Biochemist: The target is an endonuclease from Bifidobacterium: MLDRNWRSRYGELDVVALSPERTVLFVEVKTRRGIRYGVPQEAVTARKQANLRRAGVQWLLAAEHRLSHNGIRFDVISIVVPAGGKPVVRHIREAF

The starting nanobody, numbered sequentially, is: EVQLAESGGGLVEPGGSLRLSCAASGRTFSDLTMGWGRQAPGKQRELVATIFPDGTTLYVDSVKGRFTISRDNAKNTVYLQMNSLKPEDTAVYYCNALFLRRGGAYRISWGQGTQVTVSS

Folding the sequences together gives this model.
Amino acid sequence: MLDRNWRSRYGELDVVALSPERTVLFVEVKTRRGIRYGVPQEAVTARKQANLRRAGVQWLLAAEHRLSHNGIRFDVISIVVPAGGKPVVRHIREAF
Amino acid sequence: EVQLAESGGGLVEPGGSLRLSCAASGRTFSDLTMGWGRQAPGKQRELVATIFPDGTTLYVDSVKGRFTISRDNAKNTVYLQMNSLKPEDTAVYYCNALFLRRGGAYRISWGQGTQVTVSS
Repeated sequence: MLDRNWRSRYGELDVVALSPERTVLFVEVKTRRGIRYGVPQEAVTARKQANLRRAGVQWLLAAEHRLSHNGIRFDVISIVVPAGGKPVVRHIREAF
Repeated sequence: EVQLAESGGGLVEPGGSLRLSCAASGRTFSDLTMGWGRQAPGKQRELVATIFPDGTTLYVDSVKGRFTISRDNAKNTVYLQMNSLKPEDTAVYYCNALFLRRGGAYRISWGQGTQVTVSS
């Protein structure tokens, strides 16, 4: 894990990681409670997607984040906690 | 695949200006996030400036106010106007493009580079 909760004027990057293939991963973590099992969590809005892309590039532009990489990717981790049930975690690769 | 060709490098005195150009091909240019990076001798390559398809620009702090990235979609070309150049700006400057691969991941392509030397 390269970073977490990194803030920019465009928003917060929840998790920043590097894959073995040297793709920089920007991961949005979404948690919903009380949702029935199997109901999809809401997608990241188009405005938030655009802002997260800008924040990702800002992260890469910071001098302390110099690294060799082959590209970037945006994932979502969805955590659904049903009423009275166990959390269900889904990792949505290449979400946007 | 994106092919990138830089030009416009050279030798300039401190305080001078240069304009770099980068022609891109192989993908729809208006969809690309374009940018510039640089690598000084003995150092890691750093990102310098980025321009998004919507025209939003971002810069590394060390060049803000001195460098301007722009694009001309009709010519499939991105530019870096470098003003108030300093010796620490000496580096090979590389054009880059972020493009969406099949499956949603963005890839970065880099050009061959053009030398910029700032020296009295």

Structural biologist: Every structure and outcome here is a computed prediction, not an assay result.

Biochemist: The first candidate has leucine in place of the binder's Phe52, which rests against the target's Arg53, Arg54 and Val57. It also has tryptophan in place of Tyr106, which hydrogen-bonds to target Arg53 and pairs backbones with Ile72. Is it likely stickier?

Structural biologist: No, likely less sticky. No reliable pose emerges, and neither mutation can be singled out.

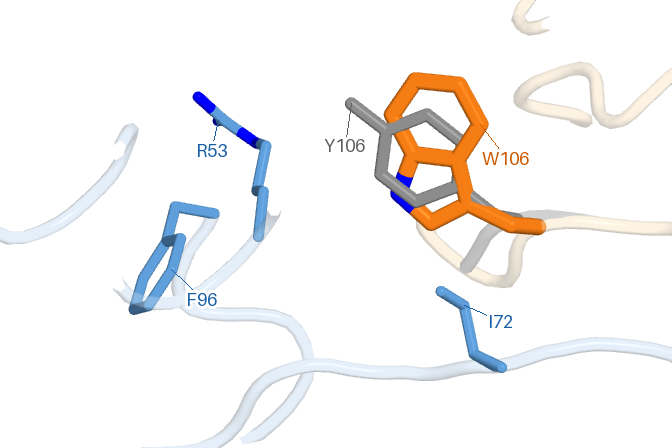
Tryptophan in place of Tyr106 near Arg53, Ile72 and Phe96, with old side chain gray, new orange and target residues blue. Each close-up shows one of several predicted models, with close polar atoms joined by dashes; a bond that most other predictions lack is treated as absent in the text.

Biochemist: Next come histidine in place of Phe52, tyrosine in place of Ala105 and valine in place of Ile108. Ala105 touches target Arg73; Ile108 lies along target His69, Asn70 and Gly71, pairing backbones with Asn70. Weaker or stronger binding?

Structural biologist: Much weaker, the prediction says. The binder's placement is uncertain, so contacts can't explain why.

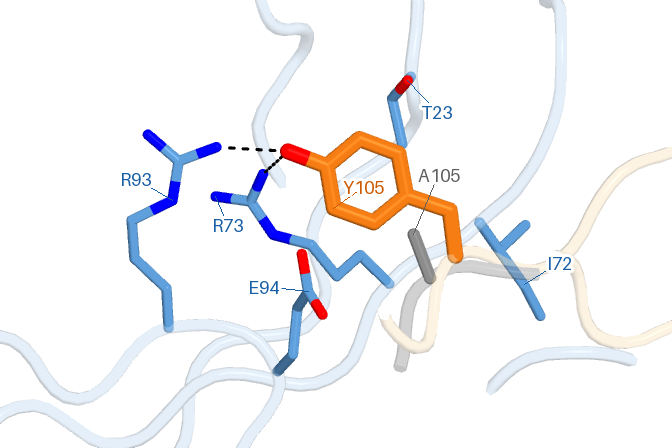
Tyrosine in place of Ala105, near target Thr23, Ile72, Arg73 and Glu94.

Biochemist: Good or bad for binding: leucine in place of Phe52, with asparagine in place of Asp54, which salt-bridges to target Arg54?

Structural biologist: Very bad, as modelled, with no dependable pose. Losing the negative charge opposite arginine may hurt, but that mutation isn't isolated.

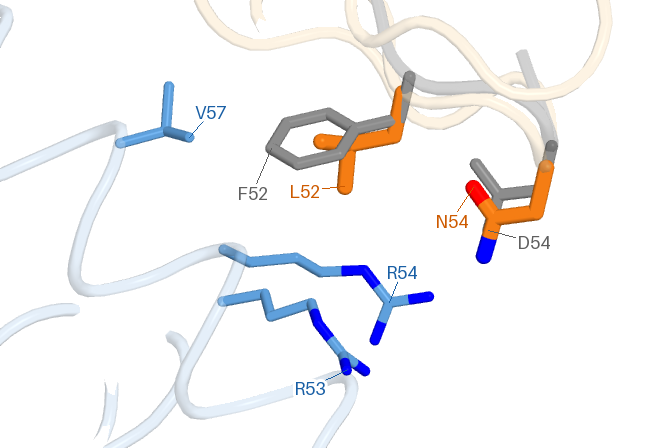
Leucine and asparagine in place of Phe52 and Asp54, near target Arg53, Arg54 and Val57.

Biochemist: What is your best estimate for valine alone in place of Ile108, beside the target's His69 loop?

Structural biologist: It weakens binding, by this estimate, and the pose becomes uncertain. Valine may be too short to cover that loop.

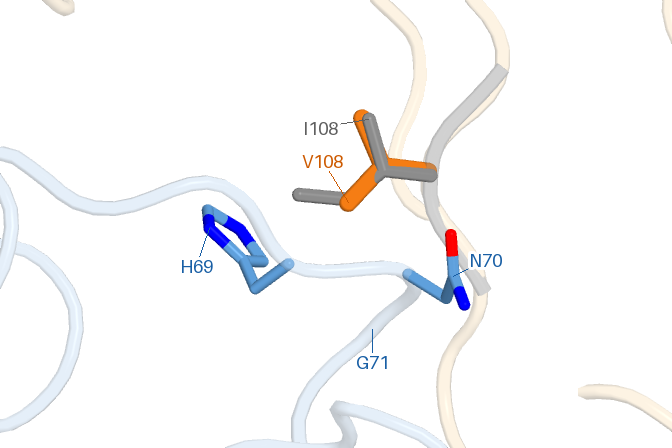
Valine in place of Ile108, near target His69, Asn70 and Gly71.

Biochemist: Classify leucine in place of that same Ile108: enhancing, neutral or detrimental?

Structural biologist: Predicted neutral. Leucine keeps the contact with target His69 and the backbone bond to Asn70, while binder Tyr106 settles against Arg53. Matching isoleucine's size probably suffices. The starting design remains the best so far.

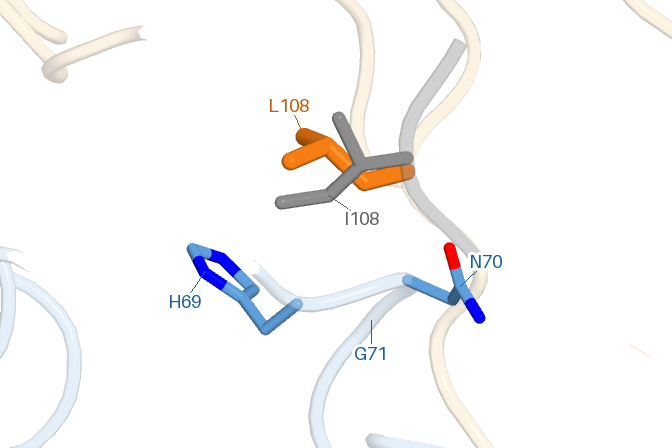
Leucine in place of Ile108, near target His69, Asn70 and Gly71.

Biochemist: Arg107 only grazes target Asn70 and Gly71. Is glutamine in its place likely to make the binder stickier?

Structural biologist: No, likely unchanged, so it isn't kept. Glutamine skims the same residues, suggesting the charge matters little here.

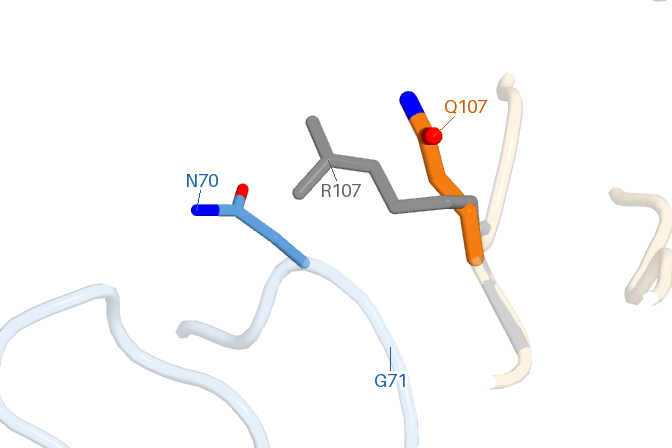
Glutamine in place of Arg107, near target Asn70 and Gly71.

Biochemist: Take serine in place of Phe52, with leucine in place of Gly104, which brushes target Glu94 and Phe96. Does that weaken or strengthen binding?

Structural biologist: It weakens predicted binding greatly, leaving no trustworthy pose. Serine may leave target Val57 uncovered, or leucine may crowd the binder's CDR3 loop.

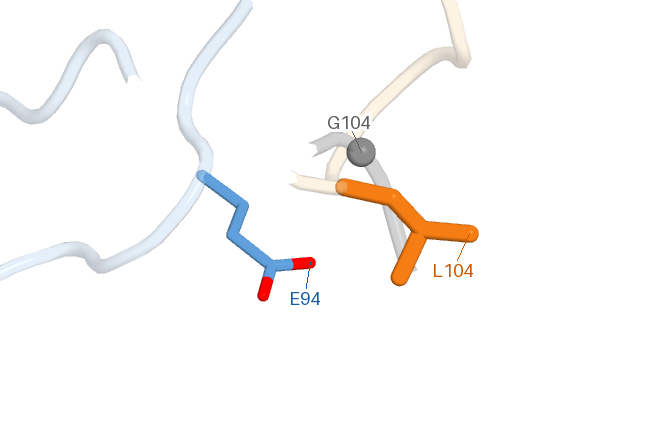
Leucine in place of Gly104, near target Glu94.

Biochemist: Good or bad: asparagine in place of both Phe52 and Ile108, plus arginine in place of Gly104, all facing the patches just described?

Structural biologist: Very bad, by prediction, and the pose is unresolved. Trading large hydrophobic side chains for small polar ones plausibly costs packing, though the arginine could contribute.

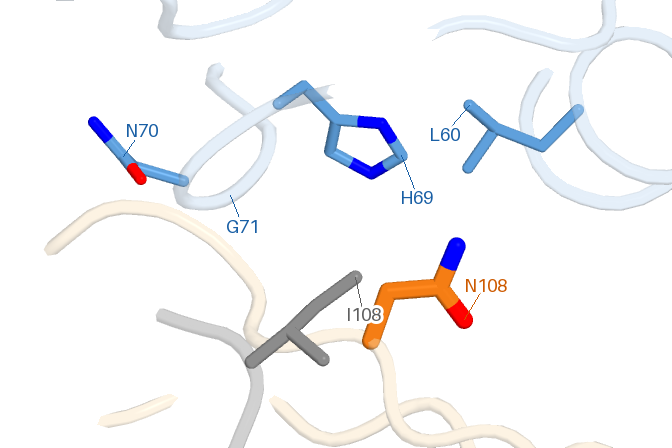
Asparagine in place of Ile108, near target Leu60, His69, Asn70 and Gly71.

Biochemist: Leu58 nestles among target Tyr10, Arg54, Val57, Gln58 and Leu61, and Tyr59 just reaches Leu61. Your estimate for valine in place of Leu58, histidine in place of Tyr59, and leucine in place of Ala105 beside target Arg73?

Structural biologist: Binding weakens sharply, by this estimate, with no convincing pose. Shortening Leu58 could loosen its grip on the target helix, but the mutations can't be separated.

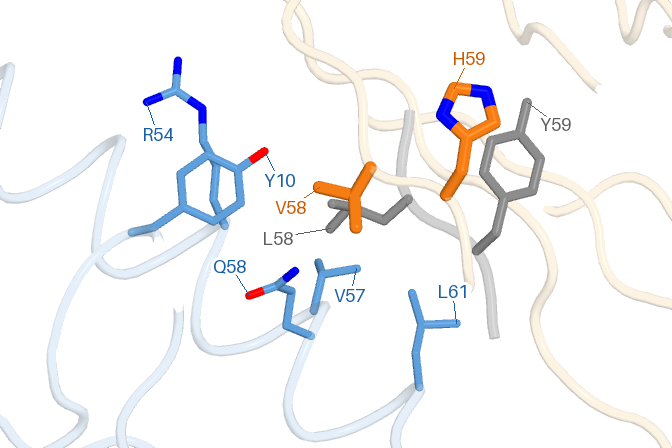
Valine and histidine in place of Leu58 and Tyr59, near target Tyr10, Val57, Gln58 and Leu61.

Biochemist: How would you classify glycine in place of Pro53, which has no steady target contact, with histidine in place of Ile108 at the His69 loop?

Structural biologist: Enhancing, as computed, and this becomes the best design so far. Binder His108 keeps the backbone bond to Asn70 and both leans on and hydrogen-bonds to His69. A polar ring may suit that loop, though glycine could help by relaxing CDR2.

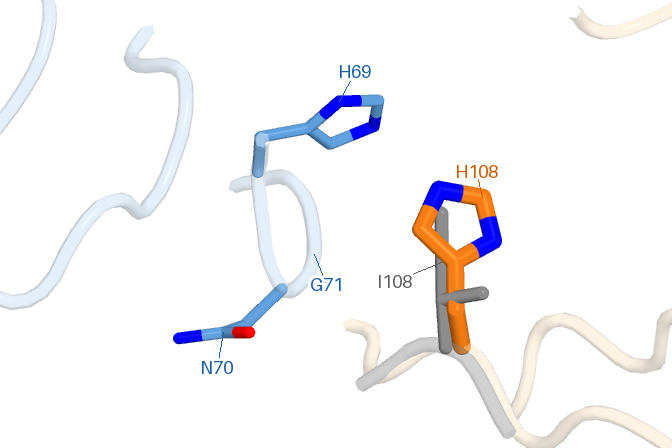
Histidine in place of Ile108, near target His69, Asn70 and Gly71.

Biochemist: In that design, Tyr106 still bonds to target Arg53 and Ile72, and also touches Phe74. Is tryptophan alone in its place likely stickier?

Structural biologist: No, likely unchanged, so tyrosine stays. Tryptophan holds Ile72 and Phe74 and lies against Arg53 without the hydrogen bond, while binder Ala105 leaves Arg73. Gains and losses seem to cancel.

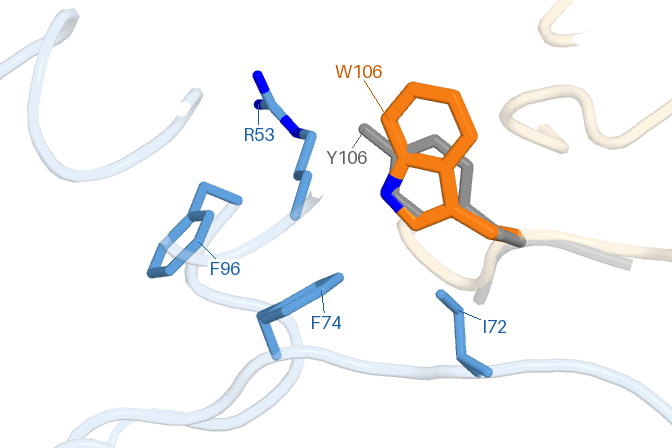
Tryptophan in place of Tyr106, near target Arg53, Ile72, Phe74 and Phe96.

Biochemist: Now alanine in place of Phe52 at the target helix, isoleucine in place of Gly104 near Glu94, and glycine in place of Tyr106 at Ile72. Weaker or stronger?

Structural biologist: Far weaker, in the model, with no settled pose. Removing both aromatic rings probably strips away much of the buried surface, and isoleucine may add strain.

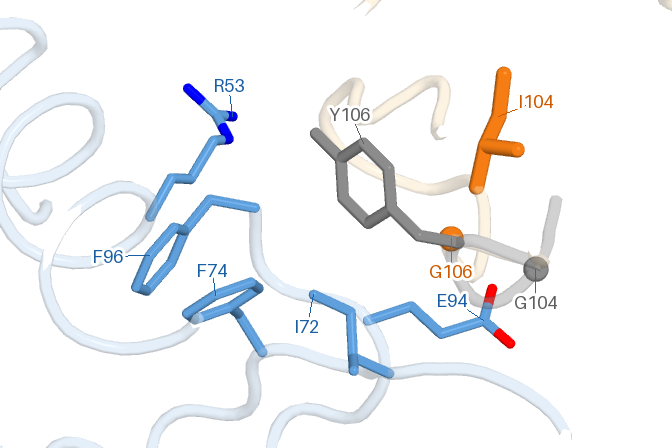
Glycine and isoleucine in place of Tyr106 and Gly104, near target Arg53, Ile72, Phe74 and Glu94.

Biochemist: Good or bad: tryptophan in place of Phe52 and glutamine in place of Leu58, both against the helix, with valine in place of Tyr106 at Ile72?

Structural biologist: Bad, as predicted here. Trp52 retains phenylalanine's contacts. Binder Gln58 hydrogen-bonds to target Gln58 and the Arg54 backbone, but loses Tyr10 and Leu61. Val106 drops the bonds to Arg53 and Ile72, and binder His108 leaves His69. The new polar bonds apparently don't repay these losses.

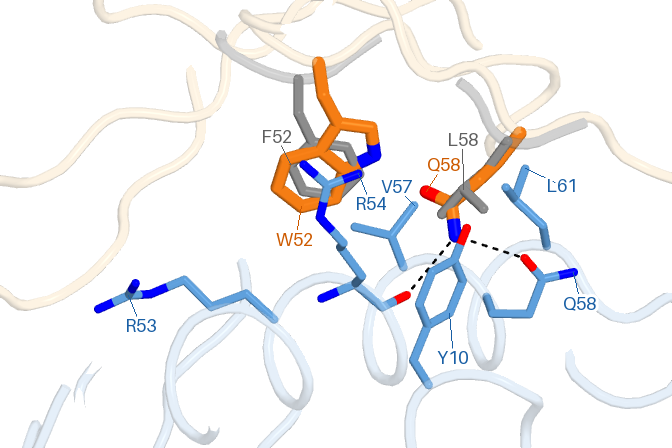
Glutamine and tryptophan in place of Leu58 and Phe52, near target Tyr10, Arg54, Val57 and Gln58.

Biochemist: Your estimate for valine in place of Ala105, against target Arg73, with leucine in place of Tyr106, against Arg53, Ile72 and Phe74?

Structural biologist: It weakens binding, by this estimate. Val105 makes only glancing contacts. Leu106 holds Ile72 but loses Arg53 and Phe74, and binder Leu98 slips off Ile72. This pocket probably prefers a large ring, though valine may share the blame.

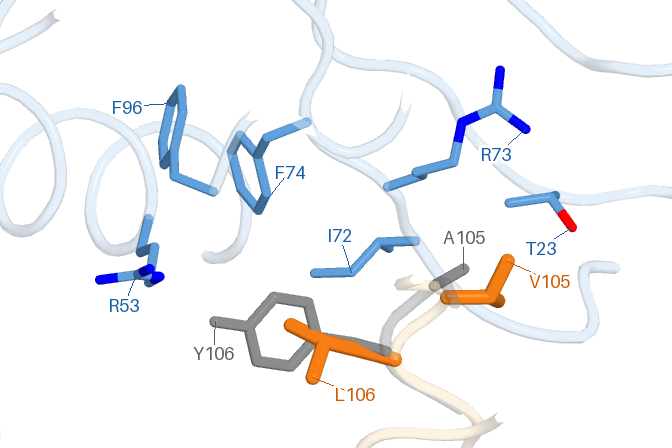
Leucine and valine in place of Tyr106 and Ala105, near target Arg53, Ile72, Arg73 and Phe74.

Biochemist: Classify isoleucine in place of Thr33, which has no steady target contact, with leucine in place of Phe52 at the helix and tryptophan in place of Tyr106 in that pocket.

Structural biologist: Predicted enhancing, making this the best design so far. Leu52 keeps phenylalanine's contacts. Trp106 gives up Arg53 but keeps Ile72 and Phe74, and now touches Phe96 and hydrogen-bonds to its backbone. Binder Leu100 gains target Ala95, while contacts to Leu60 and Leu61 thin out. The same leucine and tryptophan fared worse on the starting design, so context seems to matter. Ile33 may shape the loops indirectly, but contacts don't establish that.

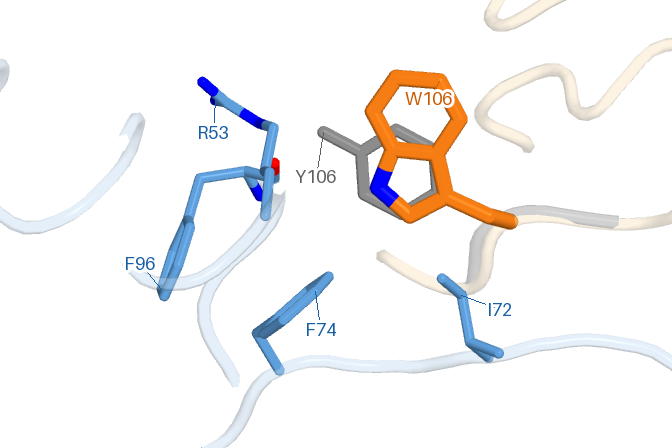
Tryptophan in place of Tyr106, near target Arg53, Ile72, Phe74 and Phe96.

Biochemist: His108 touches and hydrogen-bonds to target His69. Is tyrosine in its place likely to make the binder stickier?

Structural biologist: Yes, likely stickier, and it is kept. Tyrosine also hydrogen-bonds to His69, while spreading across Asn70 and Gly71. The larger ring probably covers more of the loop without sacrificing polar contact.

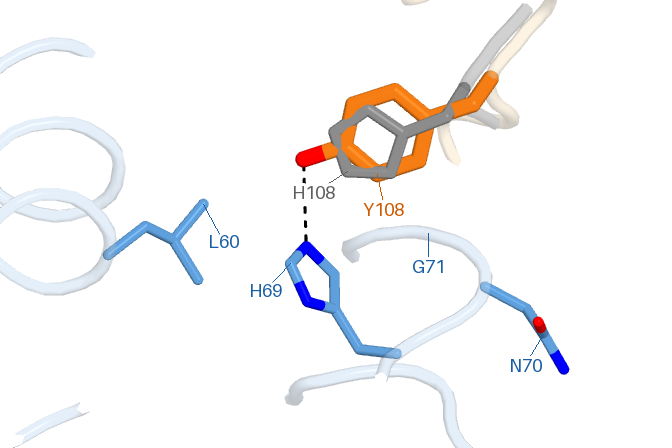
Tyrosine in place of His108, near target Leu60, His69, Asn70 and Gly71.

Biochemist: Which design is best overall?

Structural biologist: That last one, carrying Ile33, Leu52, Gly53, Trp106 and Tyr108. Its predicted binding is far better than the starting design's, with moderate confidence in the interface: EVQLAESGGGLVEPGGSLRLSCAASGRTFSDLIMGWGRQAPGKQRELVATILGDGTTLYVDSVKGRFTISRDNAKNTVYLQMNSLKPEDTAVYYCNALFLRRGGAWRYSWGQGTQVTVSS

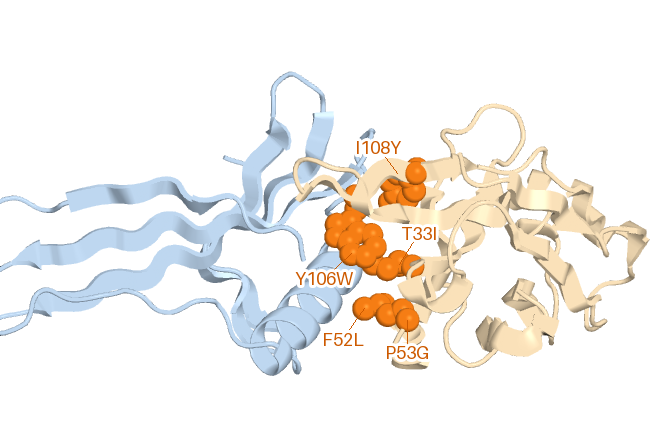
The final complex, target pale blue and binder pale orange, with side chains differing from the start as orange spheres.

Biochemist: What does this target want from a binder?

Structural biologist: The predictions favor hydrophobic cover for the target helix around Val57, supplied by binder Leu58 and a sizeable residue at 52. Beside it, binder Asp54 and Glu46 meet target Arg54 and Arg66 with opposite charge.

In CDR3, they favor a large aromatic at 106, pairing backbones with target Ile72 and reaching Phe74 and Phe96. At 108 they favor a hydrogen-bonding ring against the His69 loop, with tyrosine the best supported.

They disfavor valine at 108. Less certainly, since these mutations come in combinations, avoid small or polar residues at 52, replacing Leu58, neutralizing Asp54, enlarging Gly104 or Ala105, and removing the ring at 106.